GreA is a bacterial transcription elongation factor that helps stalled RNA polymerase resume its work. The target here was GreA from a Candidatus Woesebacteria bacterium.

Target sequence: MSQKHAGNNQIELTAEGLAELEDELNQLVTVKLPAATERVAIAREHGDLSENAEYHSARDDKELIETRIDQIKSILENSVVVKATKSHQNIGVGSSVTLTKKGSTKKISYTLVGEYQADPVNGKISVASPLGKALLKKKVGDTVTVTAPNGKSEYTIQNIT

The binding site lay mainly on the strands and loops of the target's C-terminal region, with a small extension onto a helix nearer the N-terminus. It was addressed by a helical minibinder of 75 residues.

Starting binder sequence: SRRRRRQRRIYRAARREFLRAVRAKKSGDIDDVELELLANYAFWVLYKLSKDEEFAKRAIGELLREGEEIIRRRQ

Predicted starting complex, target first:
């Protein structure tokens, strides 16, 4: 029963990633879009549309929300759920890793996710990102180097879960 | 132009996400190492979406300057 013509564009998501996108879509549709719509309406009521920076900002923010909604709908329409990697020996999609930057004793933690599940501020980075790519298939004790505009950073893998 | 309009949209989206990291740094939820990682992540996103390295370098530079001002303020 498999259909090959759809497989070239499929987006792999974990079950958690799917649920998070569905939750984000719900929040955008039921909370954020109505609030942004009201913000635009309130800004318009001040009567100074040509010089109204708030109106233009509110309109731009509403457009970004609408674009994100459409993007999530497209992702969900073109997605397939895959099982997260549960290996504690090698880093894969779904792995949580604890890192230490060279010269620091502070531990920092990230979960590697698919490119559409990323939420870097909350510790979820894309496997397609430079750091994510550098971490794939690595083991505890391995060191990775990530090149950025401000130089190279070196990290040691302390734990994988 | 169409290209500049697209770059403005990319910049605004990246700024929205990066300012979340700046606020997290200001509140103490993340440190300088984590903020650096998130800035490099933002640069990658800017470059990936725009396909324009010069734009991405200018954009992240502006975001870093704005972020430093926000963190320095007491409010």
């Amino acid at each position: 029963m498999s259909q090959k013509h759809a497989g070239n564009n499929q987006i792999e998501l974990t079950a958690e990633g799917l649920a998070e996108l569905e939750d984000e879509l719900n929040q955008l549709v039921t909370v954020k879009l109505p609030a942004a719509t009201e913000r635009v309406a309130i800004a318009r009521e001040h009567g100074d549309l040509s010089e109204n920076a708030e109106y233009h900002s509110a309109r731009d923010d509403k457009e970004l929300i609408e674009t994100r909604i459409d993007q999530i709908k497209s992702i969900l329409e073109n997605s397939v759920v895959v099982k997260a990697t549960k290996s504690h020996q090698n880093i894969g999609v779904g792995s949580s890793v604890t890192l230490t930057k060279k010269g620091s004793t502070k531990k920092i933690s990230y979960t590697l996710v698919g490119e559409y599940q990323a939420d870097p501020v909350n510790g979820k980075i894309s496997v397609a990102s430079p750091l994510g790519k550098a971490l794939l298939k690595k083991k505890v004790g391995d060191t990775v180097t990530v090149t950025a505009p401000n130089g190279k950073s070196e990290y040691t893998i302390q734990n994988i879960t | 132009s169409r290209r500049r309009r697209r770059q403005r949209r990319i910049y605004r989206a990246a700024r929205r996400e990066f300012l979340r990291a700046v606020r997290a740094k200001k509140s103490g939820d993340i440190d300088d190492v984590e903020l650096e990682l998130l800035a490099n992540y933002a640069f990658w996103v800017l470059y990936k979406l725009s396909k324009d390295e010069e734009f991405a370098k200018r954009a992240i530079g502006e975001l870093l300057r704005e972020g430093e001002e926000i963190i320095r303020r007491r409010q």

The binder's second helix made most of the initial contacts. Its L37 lay against target Y110, L131 and Y155, its L38 against target P120 and V121, and its Y41 and W44 along the target segment from I125 to P130. Acidic binder residues paired with target K101 and K106, while arginines of the first helix paired with target D60 and D119.

All structures and outcomes below came from computed predictions, and no affinity was measured. Each variant carried a mutation in the binder and was compared with the template, the best design up to that point, which at first was the starting sequence.

## Variant 1: N40H

N40H made the binder much less likely to bind, by the model. Binder N40, in the second helix, had rested against target A148, and histidine kept that contact. Elsewhere, binder E34 lost its salt bridge with target K106. The bulkier ring may have shifted the helix on the target, although the contacts did not clearly account for so large a drop.

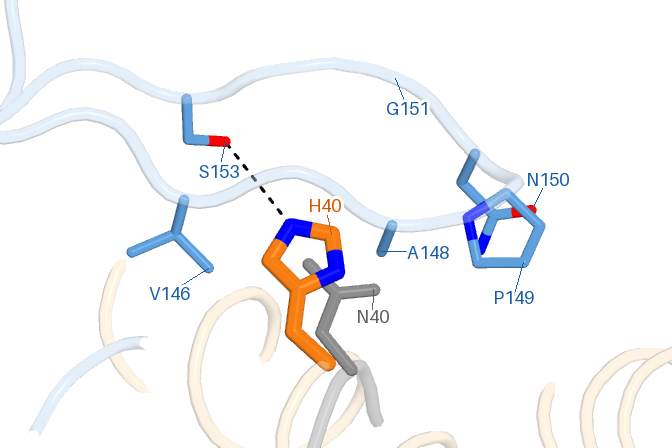
The N40H mutation beside target A148, P149 and N150, with the old side chain in gray, the new one in orange and target residues in blue. In every panel, a dashed line is a polar contact in that particular model; some don't hold up in repeat predictions, and the text doesn't count them.

## Variant 2: Y41H

With Y41H, the predicted likelihood of binding fell sharply. Binder Y41, in the middle of the second helix, had lain against target P120, I125 and S129 and formed a hydrogen bond to the backbone of S126. The histidine variant could not be placed reliably on the target, so its contacts were unknown. Histidine is shorter and more polar than tyrosine, and plausibly could neither fill the same space nor reach the backbone.

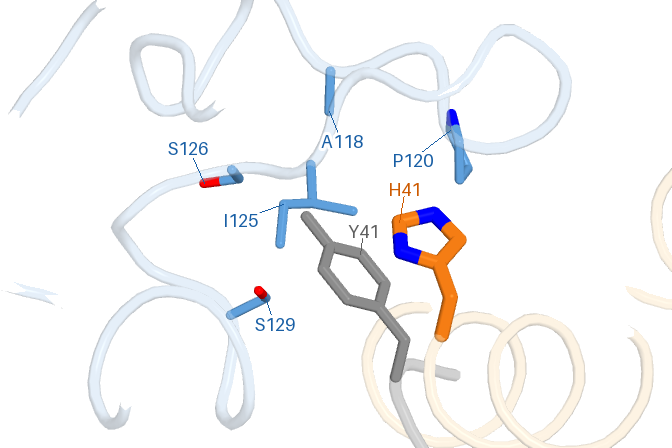
Y41H shown with target P120, I125, S126 and S129.

## Variant 3: E36Y

The model judged E36Y far less likely to bind than the template. From the second helix, binder E36 had made a salt bridge with target K101 and a hydrogen bond to target N150. No dependable binding arrangement emerged for the variant. Exchanging a carboxylate for a large neutral ring removed the charge opposite the lysine, and either that loss or the added bulk could have been responsible.

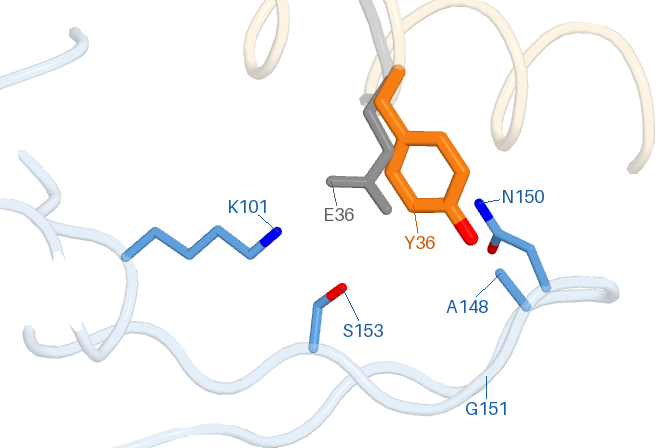
E36Y near target K101 and N150, with the variant overlaid on the earlier design's pose.

## Variant 4: A21F

A21F also gave a much lower computed chance of binding. Binder A21, in the first helix, had only grazed target V121, whereas phenylalanine pressed against both P120 and V121. At the same time, binder L38 lost its contact with V121 and binder E34 lost its salt bridge with target K106. The ring appeared to compete for a surface that L38 already covered, gaining contact at the expense of the existing fit.

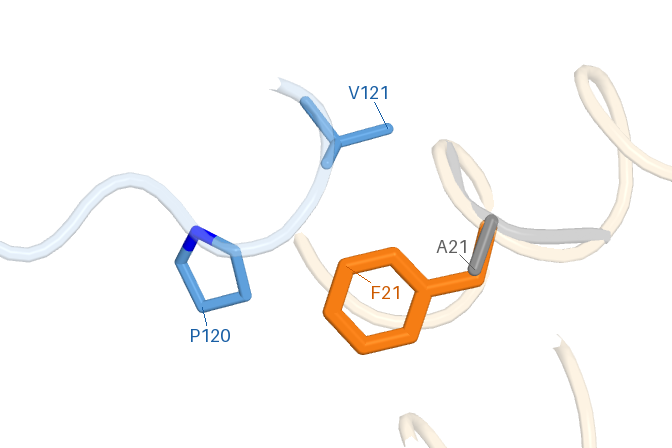
A21F beside target P120 and V121, with the old binder overlaid on the new pose.

## Variant 5: W44F

Binding became far less likely, by the model, with W44F. The indole of binder W44, in the second helix, had spread across target S126, A128, S129 and P130. With phenylalanine, the position of the binder was uncertain. The mutation preserved aromatic character but reduced the ring surface, which suggested that this stretch of the target needed the breadth of tryptophan.

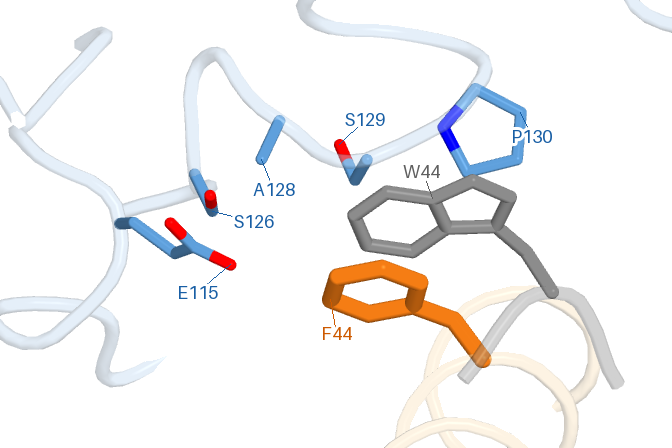
W44F shown with target S126, A128, S129 and P130.

## Variant 6: L38F

The L38F variant was predicted to be much less likely to bind. Binder L38, also in the second helix, had fitted against P120 and V121 in a target loop, and its replacement left the model without a trustworthy complex. Both side chains are hydrophobic, so shape was the more probable cause. A rigid, larger ring may not have fitted where the leucine did.

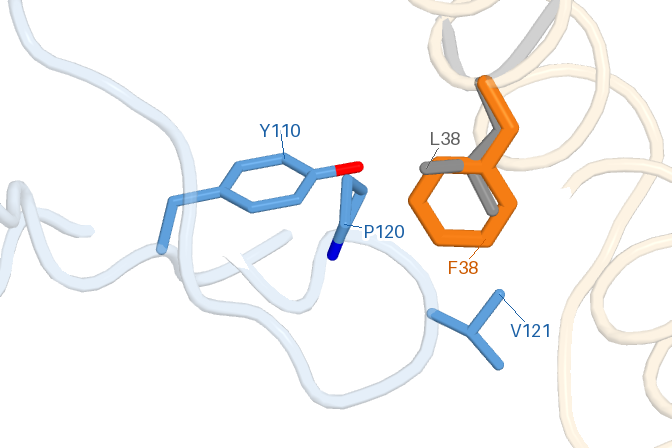
L38F near target Y110, P120 and V121, with the variant overlaid on the earlier design's pose.

## Variant 7: A21G

A21G lowered the modelled likelihood of binding. Glycine, like alanine, made only marginal contact with target V121, so the contacts offered no explanation. Glycine makes a backbone more flexible and may have weakened the first helix. Taken with A21F, the result suggested that alanine suited this position by supporting the helix without crowding the interface.

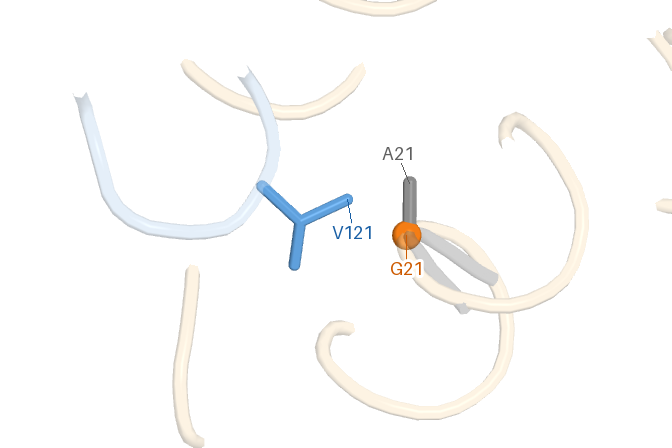
A21G shown next to target V121.

## Variant 8: D31N

D31N made the binder more likely to bind, by the model. Binder D31, in the loop before the second helix, had both lain against target K106 and formed a salt bridge with it. Asparagine kept the contact but gave up the charge. Binder D32 now paired with K106, binder E34 ceased to do so, and binder V33 gained a contact with target I108.

Removing one charge from a cluster of acidic residues may have eased their mutual repulsion and let the start of the helix settle more favorably. The E34 salt bridge had now disappeared in an improved variant too, so its loss was unlikely to explain the N40H and A21F results alone. D31N became the template.

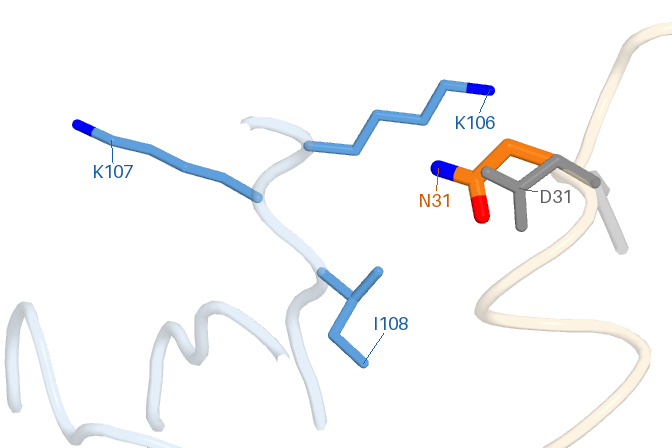
D31N shown with target K106, K107 and I108.

## Variant 9: K48H

On the new template, K48H sharply reduced the predicted chance of binding. Binder K48, farther along the second helix, had formed a salt bridge with target E115, which histidine scarcely reached. Histidine is shorter than lysine and mostly uncharged at neutral pH, so the loss of the ion pair was a reasonable explanation.

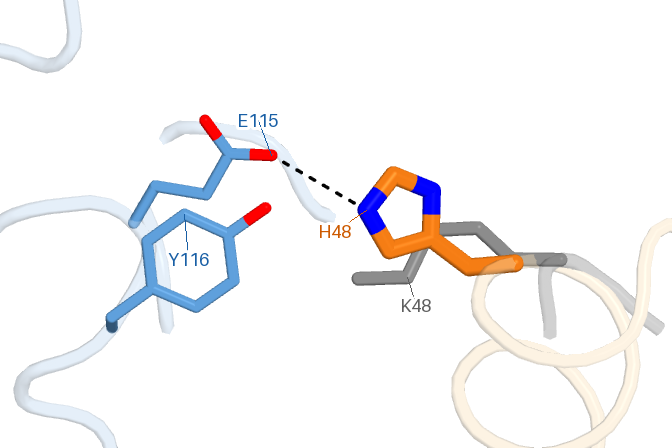
K48H shown with target E115 and Y116.

## Variant 10: L37I

The model rated L37I more likely to bind than the template. Isoleucine met the same target residues as leucine had, namely Y110, L131 and Y155, so the gain could not be traced to a new partner. The two side chains are equal in size, but isoleucine branches closer to the backbone and may have matched this hydrophobic patch more closely. The mutation was kept, and D31N/L37I became the template.

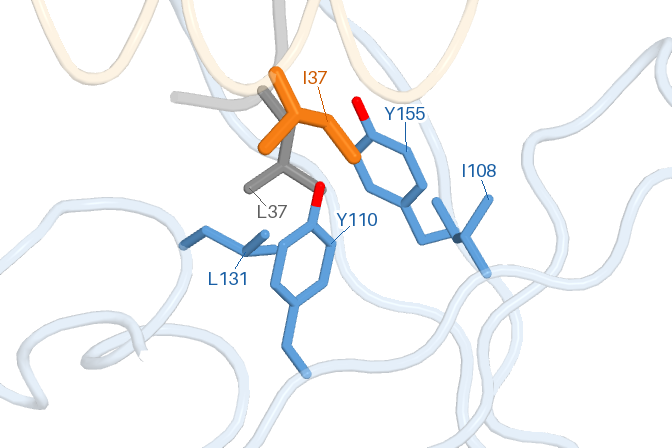
L37I among target I108, Y110, L131 and Y155.

## Variant 11: N31V

N31V left the binder much less likely to bind in the prediction. Binder N31 had rested against target K106, but the valine variant had no well-defined placement on the target. Asparagine and aspartate can adopt loop conformations and make local hydrogen bonds that valine, being branched and nonpolar, does not favor. The mutation may therefore have disturbed the turn into the second helix.

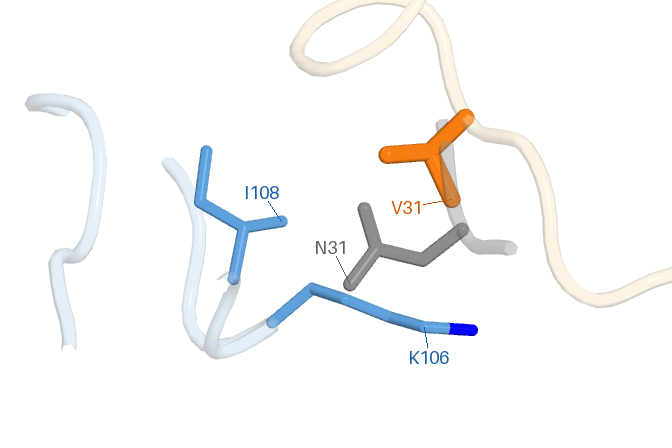
N31V shown with target K106 and I108.

## Variant 12: Y41H

Introduced into D31N/L37I, Y41H again made binding far less likely, by the model. This time the contacts could be read. Histidine still touched target P120, but it lacked the tyrosine's contacts with I125 and S129 and its hydrogen bond to the S126 backbone. Binder W44 also lost contact with S126. This supported the idea that histidine was too short, and suggested that Y41 helped to seat the neighboring tryptophan.

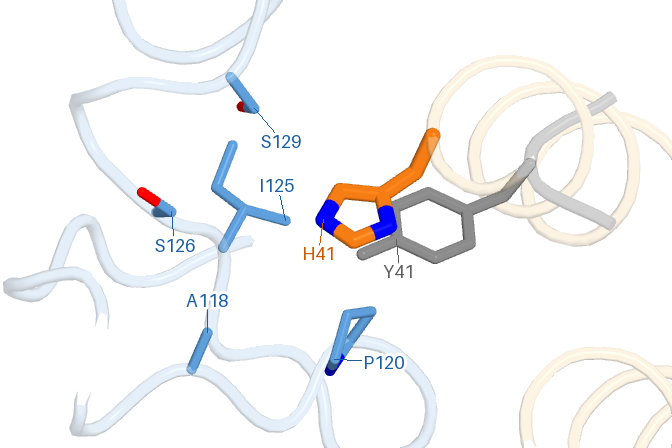
Y41H shown with target A118, P120, I125, S126 and S129.

## Variant 13: K48H

K48H on the D31N/L37I template was less likely to bind, as computed, though the drop was smaller than before. Histidine formed a hydrogen bond to target E115 in place of the lysine's salt bridge, and binder W44 lost contact with target S126. The hydrogen bond may have offered partial compensation, but on both templates the long, charged side chain was preferred.

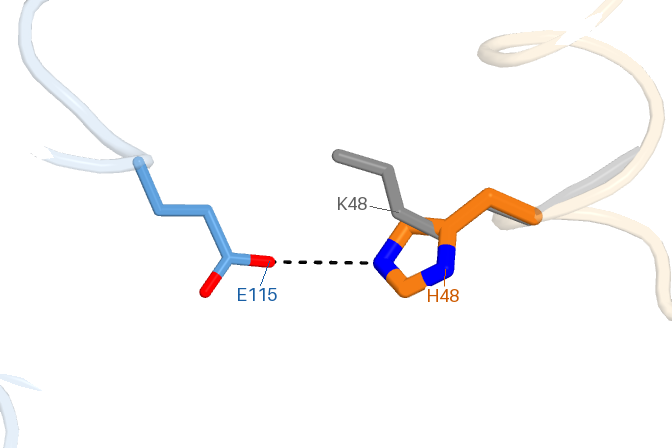
K48H beside target E115, with the old binder overlaid on the new pose.

## Variant 14: R5T

R5T was about as likely to bind as the template, by the model. Binder R5, near the start of the first helix, had merely brushed target H56, and threonine had no persistent partner. A salt bridge appeared between binder R9 and target E63 without any net benefit. Position 5 seemed to contribute little, and the mutation was not carried forward.

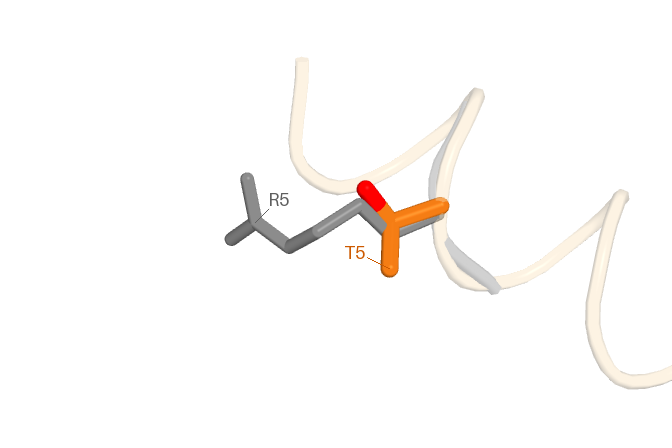
R5T with the old binder overlaid on the new pose and no target residue near enough to be drawn.

## Variant 15: I37F

With I37F, the predicted likelihood of binding declined. Phenylalanine retained the isoleucine's contacts with target Y110 and L131, but reached I125 and no longer met Y155. The larger ring apparently sat differently in the patch. Since isoleucine had now outperformed both leucine and phenylalanine, the preference here seemed to depend on shape more than on hydrophobic bulk.

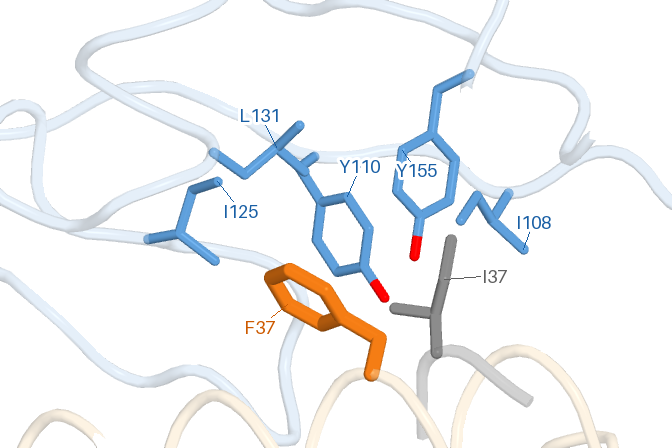
I37F among target Y110, I125, L131 and Y155.

## Variant 16: N31Q

The model found N31Q much less likely to bind. Where asparagine had lain against target K106, glutamine made only glancing contact, and binder D32 lost its salt bridge with that lysine. Glutamine carries the same amide on a chain one methylene longer, so a neutral polar group was evidently not enough. Together with the aspartate and valine results, this suggested that the loop favored a side chain that was short, polar and uncharged.

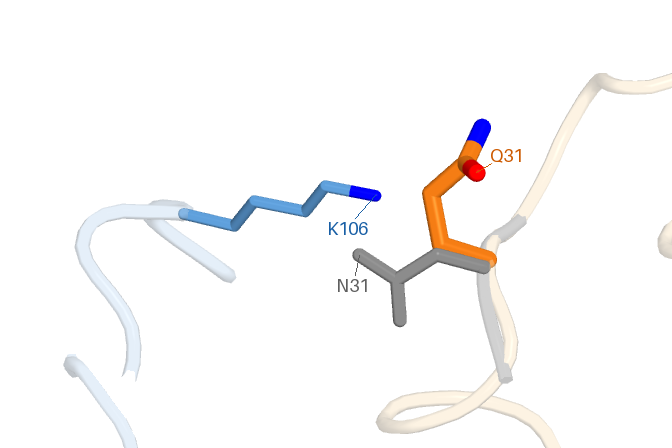
N31Q beside target K106, with the old binder overlaid on the new pose.

## Variant 17: R9K

R9K left the modelled chance of binding essentially unchanged. In the template, binder R9 of the first helix had lain against target D60 and formed a salt bridge with it, whereas lysine held no consistent contact. An exposed ion pair at the edge of an interface often adds little because water competes for both charges, and that may have applied here. The template kept its arginine.

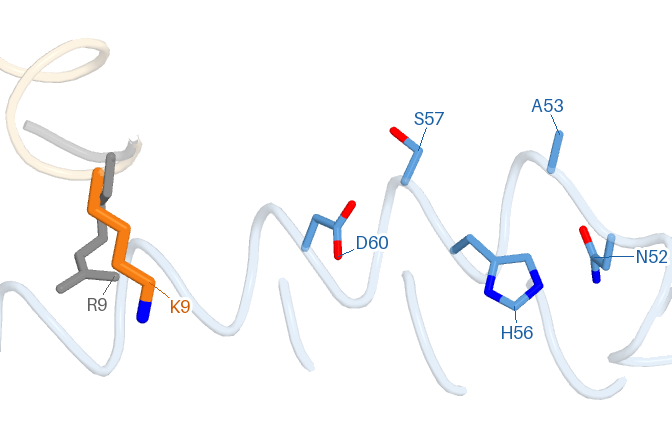
R9K near target H56, S57 and D60.

## Variant 18: Y41F

Y41F made the binder far less likely to bind, by the model. Phenylalanine kept the contacts with target P120 and S129 and added A118, but lost I125 and the hydrogen bond to the S126 backbone. Binder W44 again lost contact with S126. Because the mutation removed only the hydroxyl, it pointed to that group as important for holding the ring, and perhaps the adjacent part of the helix, in place.

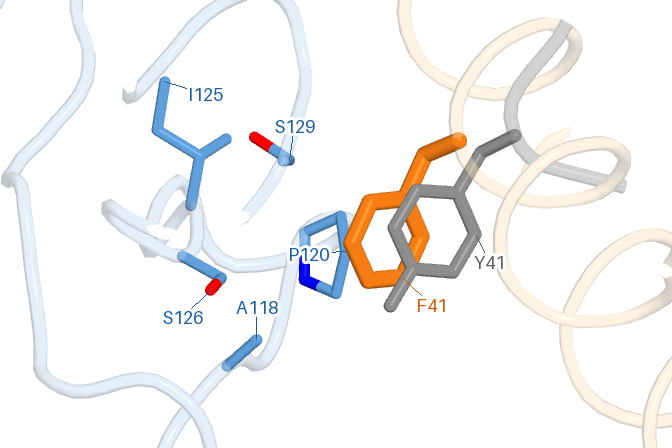
Y41F shown with target A118, P120, I125, S126 and S129.

## Variant 19: Y41L

Y41L was less likely to bind than the template, according to the model. Of the tyrosine's target partners, leucine kept only P120. The backbone hydrogen bond was absent, as was the contact between binder W44 and target S126. The contacts did not explain why leucine cost less than phenylalanine or histidine, but none of these replacements reproduced the tyrosine's combination of reach and hydrogen bonding.

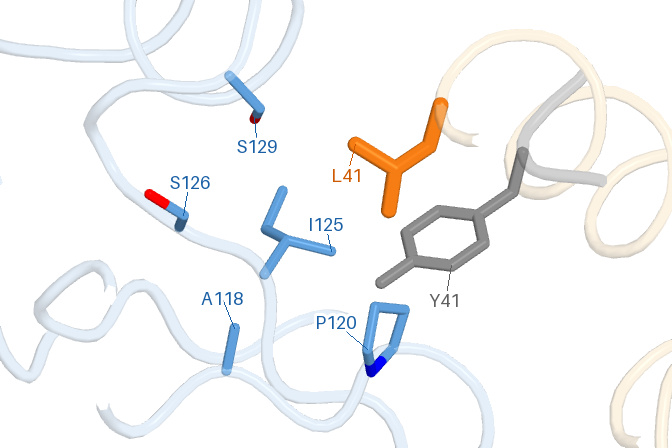
Y41L shown with target P120, I125, S126 and S129.

## The final design

The best design was D31N/L37I. By the model, it was much more likely to bind than the starting binder, and its interface was predicted with confidence.

Final binder sequence: SRRRRRQRRIYRAARREFLRAVRAKKSGDINDVELEILANYAFWVLYKLSKDEEFAKRAIGELLREGEEIIRRRQ

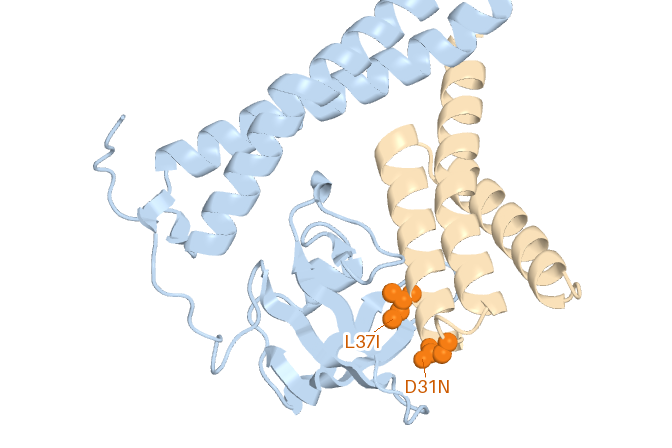
The whole final complex, with the target in pale blue, the binder in pale orange and the side chains changed by D31N/L37I as orange spheres.

## What the target favored

The predictions favored an interface carried by the binder's second helix, with closely fitted side chains at its center. Position 37 did best with isoleucine against target Y110, L131 and Y155, and position 38 with leucine against target P120 and V121. Position 41 called for tyrosine, which combined ring contacts with a hydrogen bond to the target S126 backbone. Position 44 favored the broad ring of tryptophan across target S126, A128, S129 and P130.

Around this center, the model preferred glutamate at binder position 36 opposite target K101, and lysine at position 48 opposite target E115. In the loop it preferred asparagine at position 31, with binder D32 pairing with target K106. Alanine at binder position 21 and asparagine at position 40 did better than the replacements tried, while positions 5 and 9 each tolerated a substitution.

The predictions argued against adding rings at binder positions 21, 36, 37, 38 and 40, shrinking the aromatic residues at 41 and 44, and placing histidine at 48. Glycine at 21 and valine or glutamine at 31 were also disfavored. The predicted gains came from small adjustments of charge and branching that preserved side-chain size.